# Design review: an antibody Fv against a Spirochaetota anti-sigma factor antagonist

The starting design was a 229-residue antibody Fv that could not be placed with confidence on its target, an anti-sigma factor antagonist from Spirochaetota. All structures and binding outcomes here came from computation rather than experiment.

Target sequence: MDNINIAKDVRPGCVLLTVTGAVSSYTYGEFESRVHGALKENHVVLDLSGVTAMSSSGLGVLISAYDEGLKYQRRLCILNPSESVRRAIELTGFSEMFTVIKSLDELD

Starting design: VH: QVQLVQSGAEVKKPGASVKVSCKAFGYTFTSYNMHWVRQAPGQGLEWVGWINPNSGLTNYAQKFQGRVTMTRDTSISTAYMELSRLRSDDTAVYYCARFQKLKETGGLKVYWGQGTMVTVSS VL: DIQMTQSPSSVSASVGDRVTIACRASQSEHGVYNWYQQRPGKAPQLLIYAHSQLQSGVPSRFSGSGSGTDFTLTINSLQPEDFATYYCQQIEVGGMTFGGGTKLEIK

Backbone model:
């Protein structure tokens, strides 16, 4: 079975979630729960550098979480996405809706 | 200012092909997907597909799979939609459109081309 | 592909009436729902984005609601300028889908 690990680091001004493994049809529920939970606390940064695969279910979570974050006036940023994640984001047809950064220094 | 300028109206016979162009102004062409939407006279809106101008990657609505080809020429900031094996029910206005999510407000901004009327008749 | 069923296909109503337009998606996906107004001879105009958020400049008599697969647009106290066709739209992974449209005619 696919495995996912999500580490949380509460920082000044945001919550950093570091995701490793696959975001698949089997793991996207945990991914969704953790991202939505973090958005209720603060702005969220998702470190997706360790993500080995991103399914359409995982991409759906990114889209819905981004819009749900607007409800709380909170941002969702994607830090250093792996090549497979970067390509998956392009497949959404709305890659411009995501804020993608290469390092935390790109934050205000 | 963002502007999308489309090629002129076309009249075609059944079985032919049509290629509509959409030239982009006022933004970095490769940074945003280009969508195509059509509307038959007196009918609703119908999404045809999108192209990523940077990569050339496309995705088409199932109804058009096998008959539509979207391409682009980044050197002139122009997207193209070609529809083959035309039938009378392909008569419609074809729009190019760019969708942009506004980061500060979360609002959606939609920029439409002026539309290209394609008429398919015997 | 997700299918969008919009109802009614047309409605006749009087100035001052409350009109509700429904839209149902074939699947409960992670999508974003928008509503458009289109007047004859014009390109569609965005009314509501992200399910219920009013676009800037849209009168407060318009409202959107819903979740999962079921979404509605409500017009309170219908005005003569609201004569138009209304479309729901889902933006989802890989693309988008429009509802079939609802033509609103003023009696």
């Amino acid at each position: 079975m696919d495995n996912i690990n999500i580490a949380k680091d509460v920082r000044p001004g945001c919550v950093l979630l570091t995701v490793t493994g696959a975001v698949s049809s089997y793991t996207y529920g945990e991914f969704e729960s953790r991202v939505h939970g973090a958005l209720k606390e603060n702005h969220v940064v998702l470190d997706l550098s360790g993500v080995t695969a991103m399914s359409s279910s995982g991409l759906g979570v990114l889209i819905s979480a981004y819009d749900e974050g607007l409800k709380y006036q909170r941002r969702l940023c994607i830090l250093n996405p792996s090549e497979s994640v970067r390509r998956a984001i392009e497949l959404t047809g709305f890659s411009e809706m995501f804020t993608v950064i290469k390092s935390l220094d790109e934050l205000d | 200012q963002v502007q999308l300028v489309q090629s002129g109206a076309e009249v075609k016979k059944p079985g032919a092909s049509v290629k509509v162009s959409c030239k982009a102004f006022g933004y970095t062409f490769t940074s945003y997907n280009m969508h195509w939407v059509r509307q038959a006279p007196g009918q609703g809106l119908e999404w045809v597909g999108w192209i990523n101008p940077n990569s050339g990657l496309t995705n088409y609505a199932q109804k058009f799979q096998g008959r539509v080809t979207m391409t682009r020429d980044t050197s002139i900031s122009t997207a193209y939609m070609e529809l083959s094996r035309l039938r009378s029910d392909d008569t419609a206005v074809y729009y190019c459109a760019r969708f942009q999510k506004l980061k500060e407000t979360g609002g959606l901004k939609v920029y439409w081309g002026q539309g290209t009327m394609v008429t398919v008749s015997s | 592909d997700i299918q969008m069923t919009q109802s009614p296909s047309s409605v006749s109503a009087s100035v001052g009436d409350r009109v509700t337009i429904a839209c149902r998606a074939s699947q409960s996906e992670h999508g974003v729902y928008n509503w458009y107004q289109q007047r004859p001879g014009k390109a569609p105009q965005l009314l509501i984005y992200a399910h219920s958020q009013l676009q800037s400049g849209v009168p407060s008599r318009f409202s959107g609601s819903g979740s999962g697969t079921d979404f509605t647009l409500t017009i309170n106290s219908l005005q003569p300028e609201d004569f138009a066709t209304y479309y729901c739209q889902q933006i989802e992974v890989g693309g988008m889908t429009f509802g079939g449209g609802t033509k609103l005619e003023i009696k």

Binder residues carry HC for the heavy chain or LC for the light chain, and residues without either prefix belong to the target. Numbering is sequential along each chain and follows no antibody scheme. Each candidate was made from, and compared with, the baseline, meaning the best design up to that point.

## CDR-L2 and target D67

In this model, LC H51R appeared to leave the binder far better at binding the target. The Fv now took a defined pose, with the new CDR-L2 arginine forming a salt bridge to D67 on a target helix. Arginine is longer than histidine and much more reliably charged, which probably suited this acidic partner. The replacement was carried forward into the baseline.

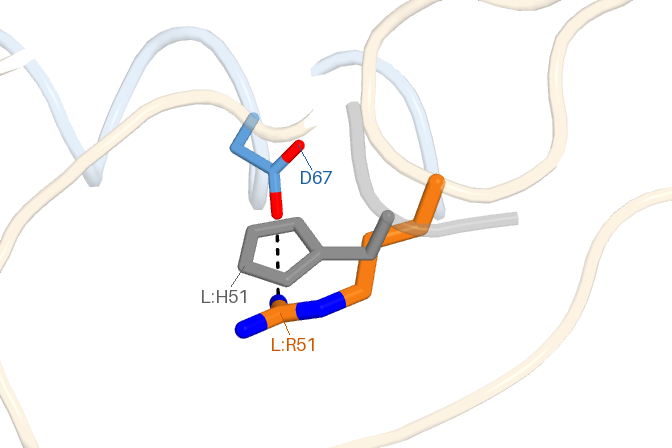
LC H51R beside target D67, with the old side chain in gray, the new one in orange and the target in blue. Here and below, any dashes link polar atoms that lie close in one sampled model; the text goes by what most predictions agree on, which may be fewer bonds.

The next candidate carried LC R51Y, and the predicted outcome for binding was a decline. Tyrosine gave up the salt bridge and found no stable contact of its own. Elsewhere, HC K101 lost its hydrogen bond to the backbone of target M97, and LC V32 came away from target Y66. The charge pair may therefore have helped seat other loops too. The baseline kept arginine.

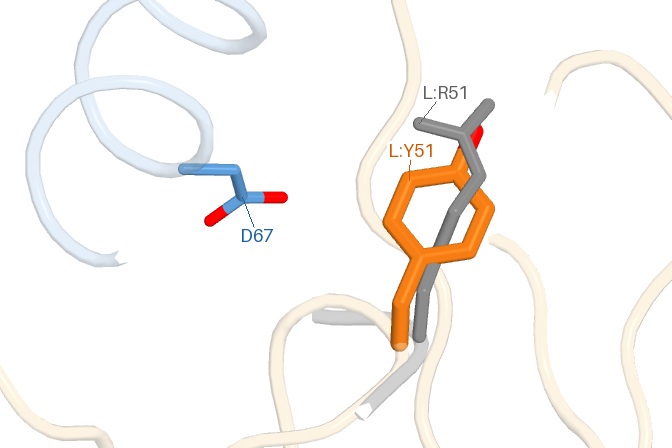
LC R51Y beside target D67.

## CDR-H1 and the target loop at G93

With HC N33R, binding would probably be severely compromised. The CDR-H1 asparagine had rested against target G93 and hydrogen-bonded to its backbone, whereas the arginine candidate had no dependable pose. Glycine lets a partner come very close to the main chain, and a long, charged side chain plausibly did not fit there. The replacement was dropped.

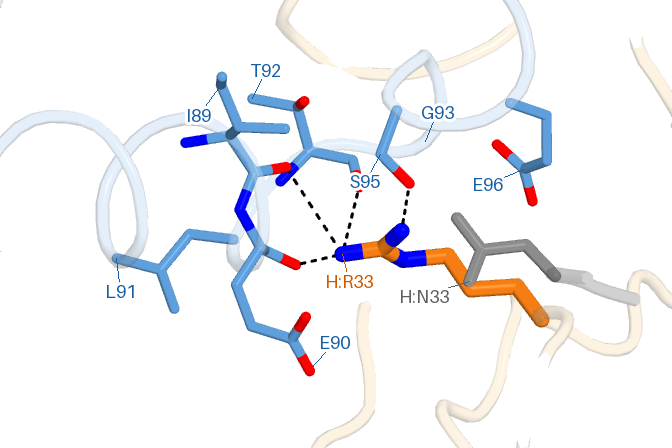
HC N33R with target residues I89 to G93, S95 and E96.

In terms of predicted binding, HC N33Q/LC I91T was a large step backward from the baseline. Beforehand, HC N33 had bonded to target G93 and LC I91, in CDR-L3, had lain against target F94. Afterward, the Fv could not be placed reliably. Glutamine carries its amide one carbon farther out, and threonine offers an aromatic ring less nonpolar surface than isoleucine does. Either could have been responsible, and neither was kept.

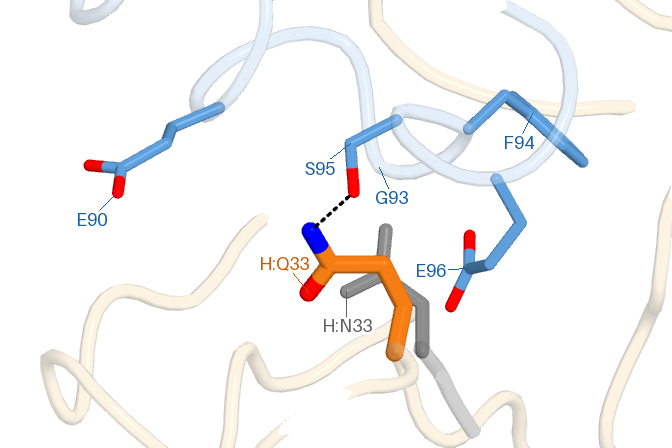
HC N33Q with target E90, G93, F94, S95 and E96.

## The light-chain loops along the target helices

LC H30R appeared, in the model, to leave the binder no better or worse at binding. The CDR-L1 histidine had touched target Y28, E32, G60, V61 and S64, with a hydrogen bond to E32. Arginine retained the packing except against E32, with which it now formed a salt bridge. The extra charge may have added little where a polar contact already existed, and histidine stayed.

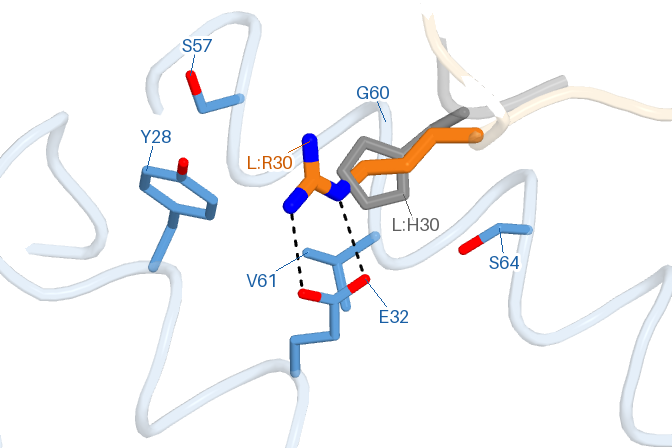
LC H30R among target Y28, E32, S57, G60, V61 and S64.

Another candidate introduced LC V93Y, and computed binding declined. In CDR-L3, valine had nestled against target L59 and I63. Tyrosine still met L59 but left I63 and reached S56 and T92 instead. Trading an aliphatic neighbour for more polar ones seemed a poor exchange, suggesting that a compact hydrophobic side chain suited this patch. Valine was retained.

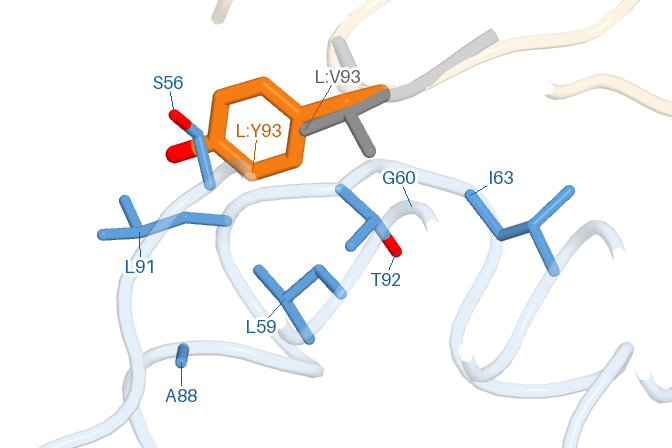
LC V93Y with nearby target residues, including S56, L59, I63 and T92.

If LC R51N were adopted, binding would be expected to suffer greatly. The salt bridge to target D67 disappeared, and with it any well-defined pose. Asparagine can form hydrogen bonds but is short and neutral. With histidine, tyrosine and asparagine all faring worse than arginine, the likely requirement was positive charge with enough reach. The baseline stood.

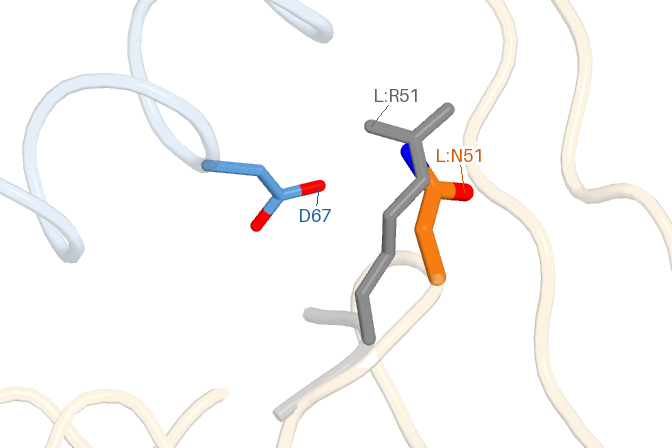
LC R51N beside target D67.

For modelled binding, HC G106V/LC V32G was a step backward from the baseline. In CDR-H3, HC G106 had made a backbone hydrogen bond to target Y66, while valine leaned on target L70 instead. In CDR-L1, LC V32 had covered target I63 and Y66, while glycine only grazed D67.

LC H30 gained a backbone-to-backbone hydrogen bond with target S64, but HC W50 left T92, and HC K101 lost both its packing against Y66 and its bond to the M97 backbone. Reduced coverage of Y66 was a plausible cause, although the two replacements could not be judged separately. Both were discarded.

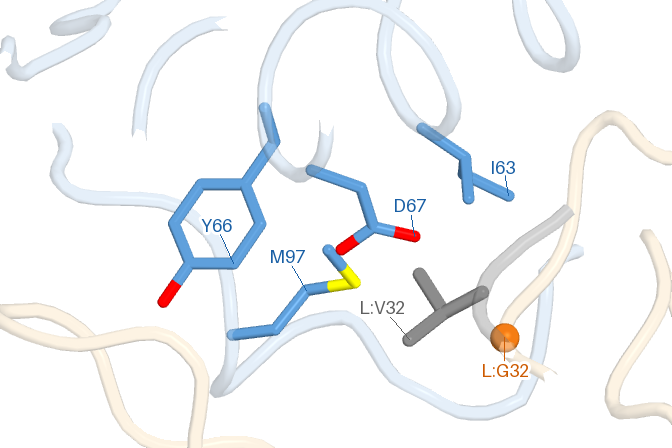
LC V32G with target I63, Y66, D67 and M97.

In this model, LC V32F appeared to make the binder far better at binding the target. Where valine had met target I63 and Y66, phenylalanine spanned Y66, D67, L70 and M97. Nearby, the LC Y33 backbone gained a hydrogen bond to D67, LC A50 settled against L70, and LC Q53 bonded to the L70 backbone. A backbone hydrogen bond between LC G94 and target T92 was lost.

The broad ring probably filled a largely hydrophobic surface that valine could not cover, helping CDR-L1 and CDR-L2 sit against the helix. This candidate became the baseline, which now carried LC V32F/H51R.

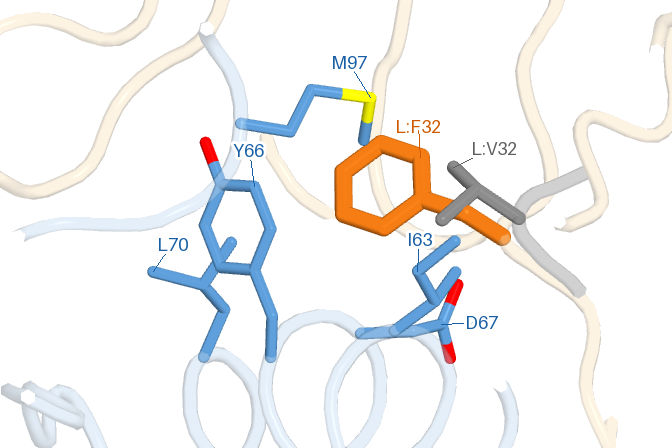
LC V32F with target I63, Y66, D67, L70 and M97.

## The hydrophobic surface around target F94 and M97

The pair LC F32L/I91L was introduced next, and the predicted result was a steep decline in binding. LC L32 kept target Y66 and D67 but no longer reached L70 or M97. LC L91 met target F94 and M97, just as isoleucine had. The bond from LC G94 to T92 returned, while those from LC Y33 to D67 and LC Q53 to Q73 were lost. The contacts pointed toward the missing ring, though a cost from the altered branching at LC 91 could not be excluded. Neither replacement was kept.

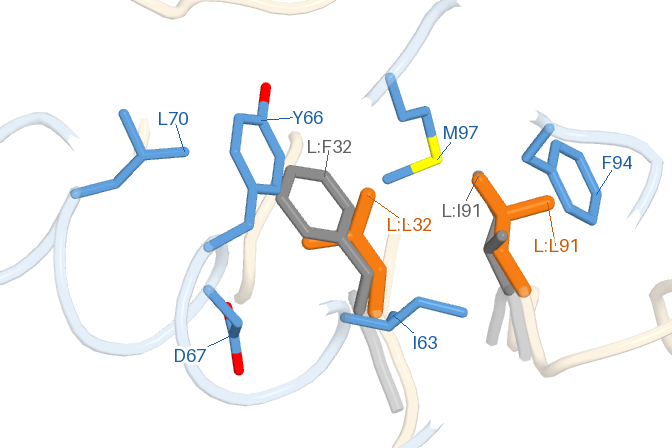
LC F32L/I91L with target I63, Y66, D67, L70, F94 and M97.

With HC L108F, binding would probably be about unchanged. The CDR-H3 leucine had only brushed target Y66, whereas phenylalanine rested on M97. HC K103 gained packing against target T99 and a salt bridge to target E106, and the HC G107 backbone bonded to Y66. However, HC K101 lost its bond to the M97 backbone. The added contacts brought no clear computed benefit, for reasons the structure did not make evident, and leucine remained.

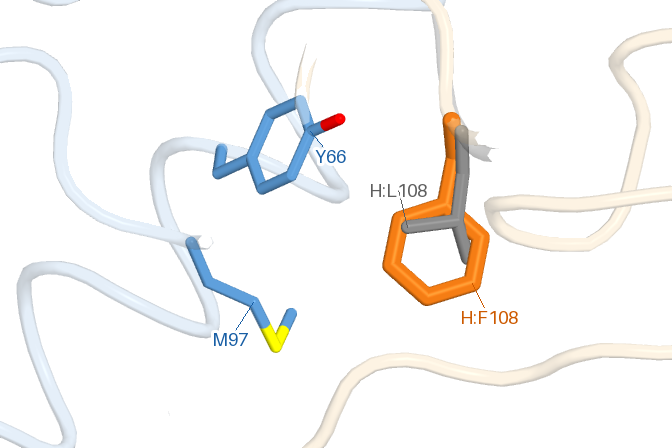
HC L108F beside target Y66 and M97.

In terms of expected binding, LC Y33N/G95V fell far behind the baseline. LC Y33 had hydrogen-bonded to target D67 through its backbone, but asparagine held no lasting contact. LC G95 had skimmed target F94, and valine merely skimmed T92 and F94. HC N52 picked up packing against E90, and LC G94 regained its bond to T92. Meanwhile, LC F32 lost L70, LC I91 lost M97, and LC Q53 lost its bond to Q73.

The tyrosine may have supported the shape of CDR-L1, or the glycine may have allowed a turn in CDR-L3 that valine resisted. This candidate could not distinguish the two ideas and was set aside.

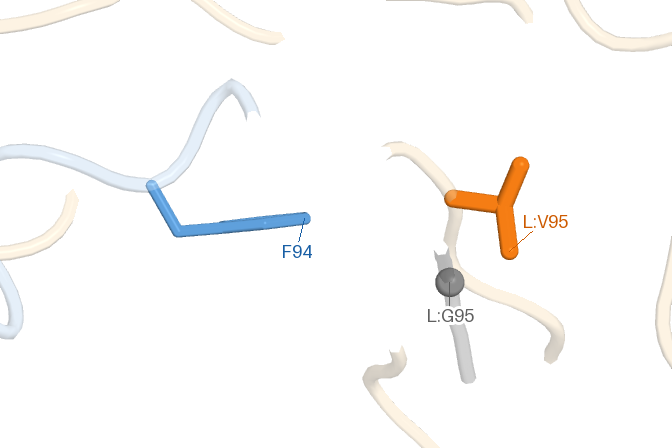
LC G95V beside target F94.

## CDR-H3 and the target strands

In the model, HC M34I/K101E appeared to leave the binder better at binding the target. Neither methionine nor isoleucine at HC 34 made a persistent target contact. At HC 101, glutamate preserved the lysine's packing against target Y66 and M97 and its hydrogen bond to T99. It gave up the bond to the M97 backbone and formed a salt bridge with R75, on a target strand.

The HC K103 backbone also bonded to R75, and HC L108 came against M97. HC N33 shifted its packing from G93 to E96, and HC W50 left T92. Placing a negative charge near R75 was the most visible explanation, but an indirect contribution from HC M34I remained possible. Both replacements entered the baseline.

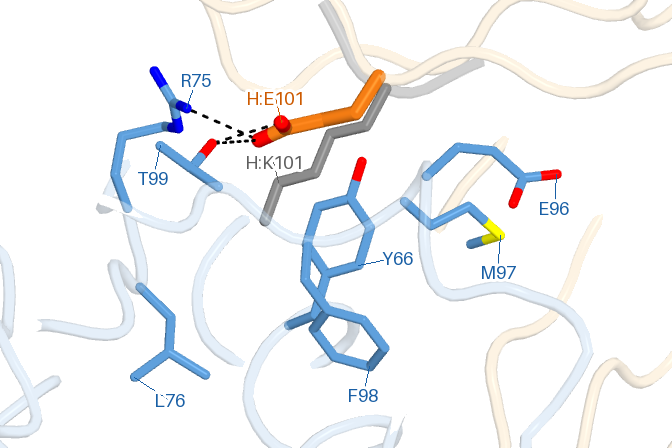
HC K101E with nearby target residues, including Y66, R75, M97 and T99.

## Contacts at target L70 and E90

The framework replacement LC Y49D produced a sharp decline in predicted binding. Tyrosine had lain against target L70, and with aspartate the Fv had no reliable placement. A short, charged side chain was probably a poor substitute for an aromatic ring beside leucine, and it may also have been repelled by the acidic residues on that helix. Tyrosine stayed.

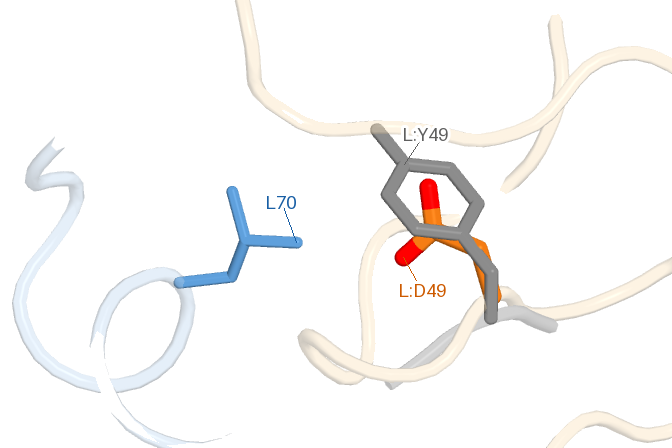
LC Y49D beside target L70, with the variant laid onto the earlier design's pose.

If HC S55I were adopted, binding would probably be compromised. The CDR-H2 serine had hydrogen-bonded to target E90, while isoleucine, lacking a hydroxyl, made only glancing contact with it. HC W50 regained T92, but LC V93 lost I63. Depriving the carboxylate of a polar partner was the likely cost, and serine was retained.

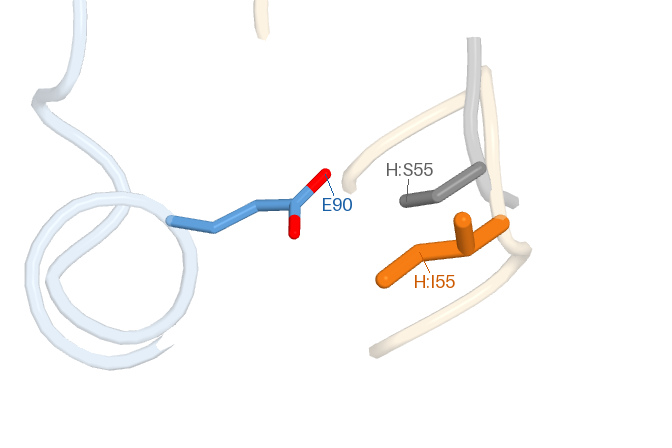
HC S55I beside target E90.

## The interface as a whole

The best design combined HC M34I/K101E with LC V32F/H51R. It had a confidently modelled interface and was predicted to bind far better than the starting Fv.

Final design: VH: QVQLVQSGAEVKKPGASVKVSCKAFGYTFTSYNIHWVRQAPGQGLEWVGWINPNSGLTNYAQKFQGRVTMTRDTSISTAYMELSRLRSDDTAVYYCARFQELKETGGLKVYWGQGTMVTVSS VL: DIQMTQSPSSVSASVGDRVTIACRASQSEHGFYNWYQQRPGKAPQLLIYARSQLQSGVPSRFSGSGSGTDFTLTINSLQPEDFATYYCQQIEVGGMTFGGGTKLEIK

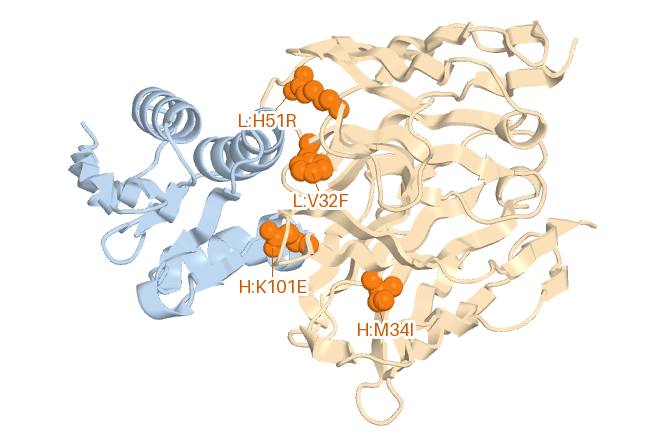
The final complex, with the target in pale blue, the binder in pale orange and the side chains that differ from the start as orange spheres.

The predictions favored a binder that covered the hydrophobic surface formed by target Y66, L70, F94 and M97 and matched the charges around it. The clearest evidence supported a broad aromatic ring at LC 32 and arginine at LC 51, which in the final model paired with both D67 and E68. Glutamate at HC 101, facing target R75, was also favored, although it was only tested alongside HC M34I. HC F99, LC I91 and LC M96 covered F94, but none was varied alone.

The predictions also favored keeping tyrosine at LC 49 against L70, compact valine at LC 93 against L59 and I63, and small polar side chains at HC 33 and HC 55 for the G93 backbone and E90. They disfavored neutral replacements at LC 51, aspartate beside L70, and the bulkier residues tried at those compact sites. Paired replacements that shrank LC 32 or altered LC Y33 and LC G95 also fared poorly. Extra charge at LC 30 and extra bulk at HC 108 made no clear difference, so a new contact did not by itself mean better predicted binding.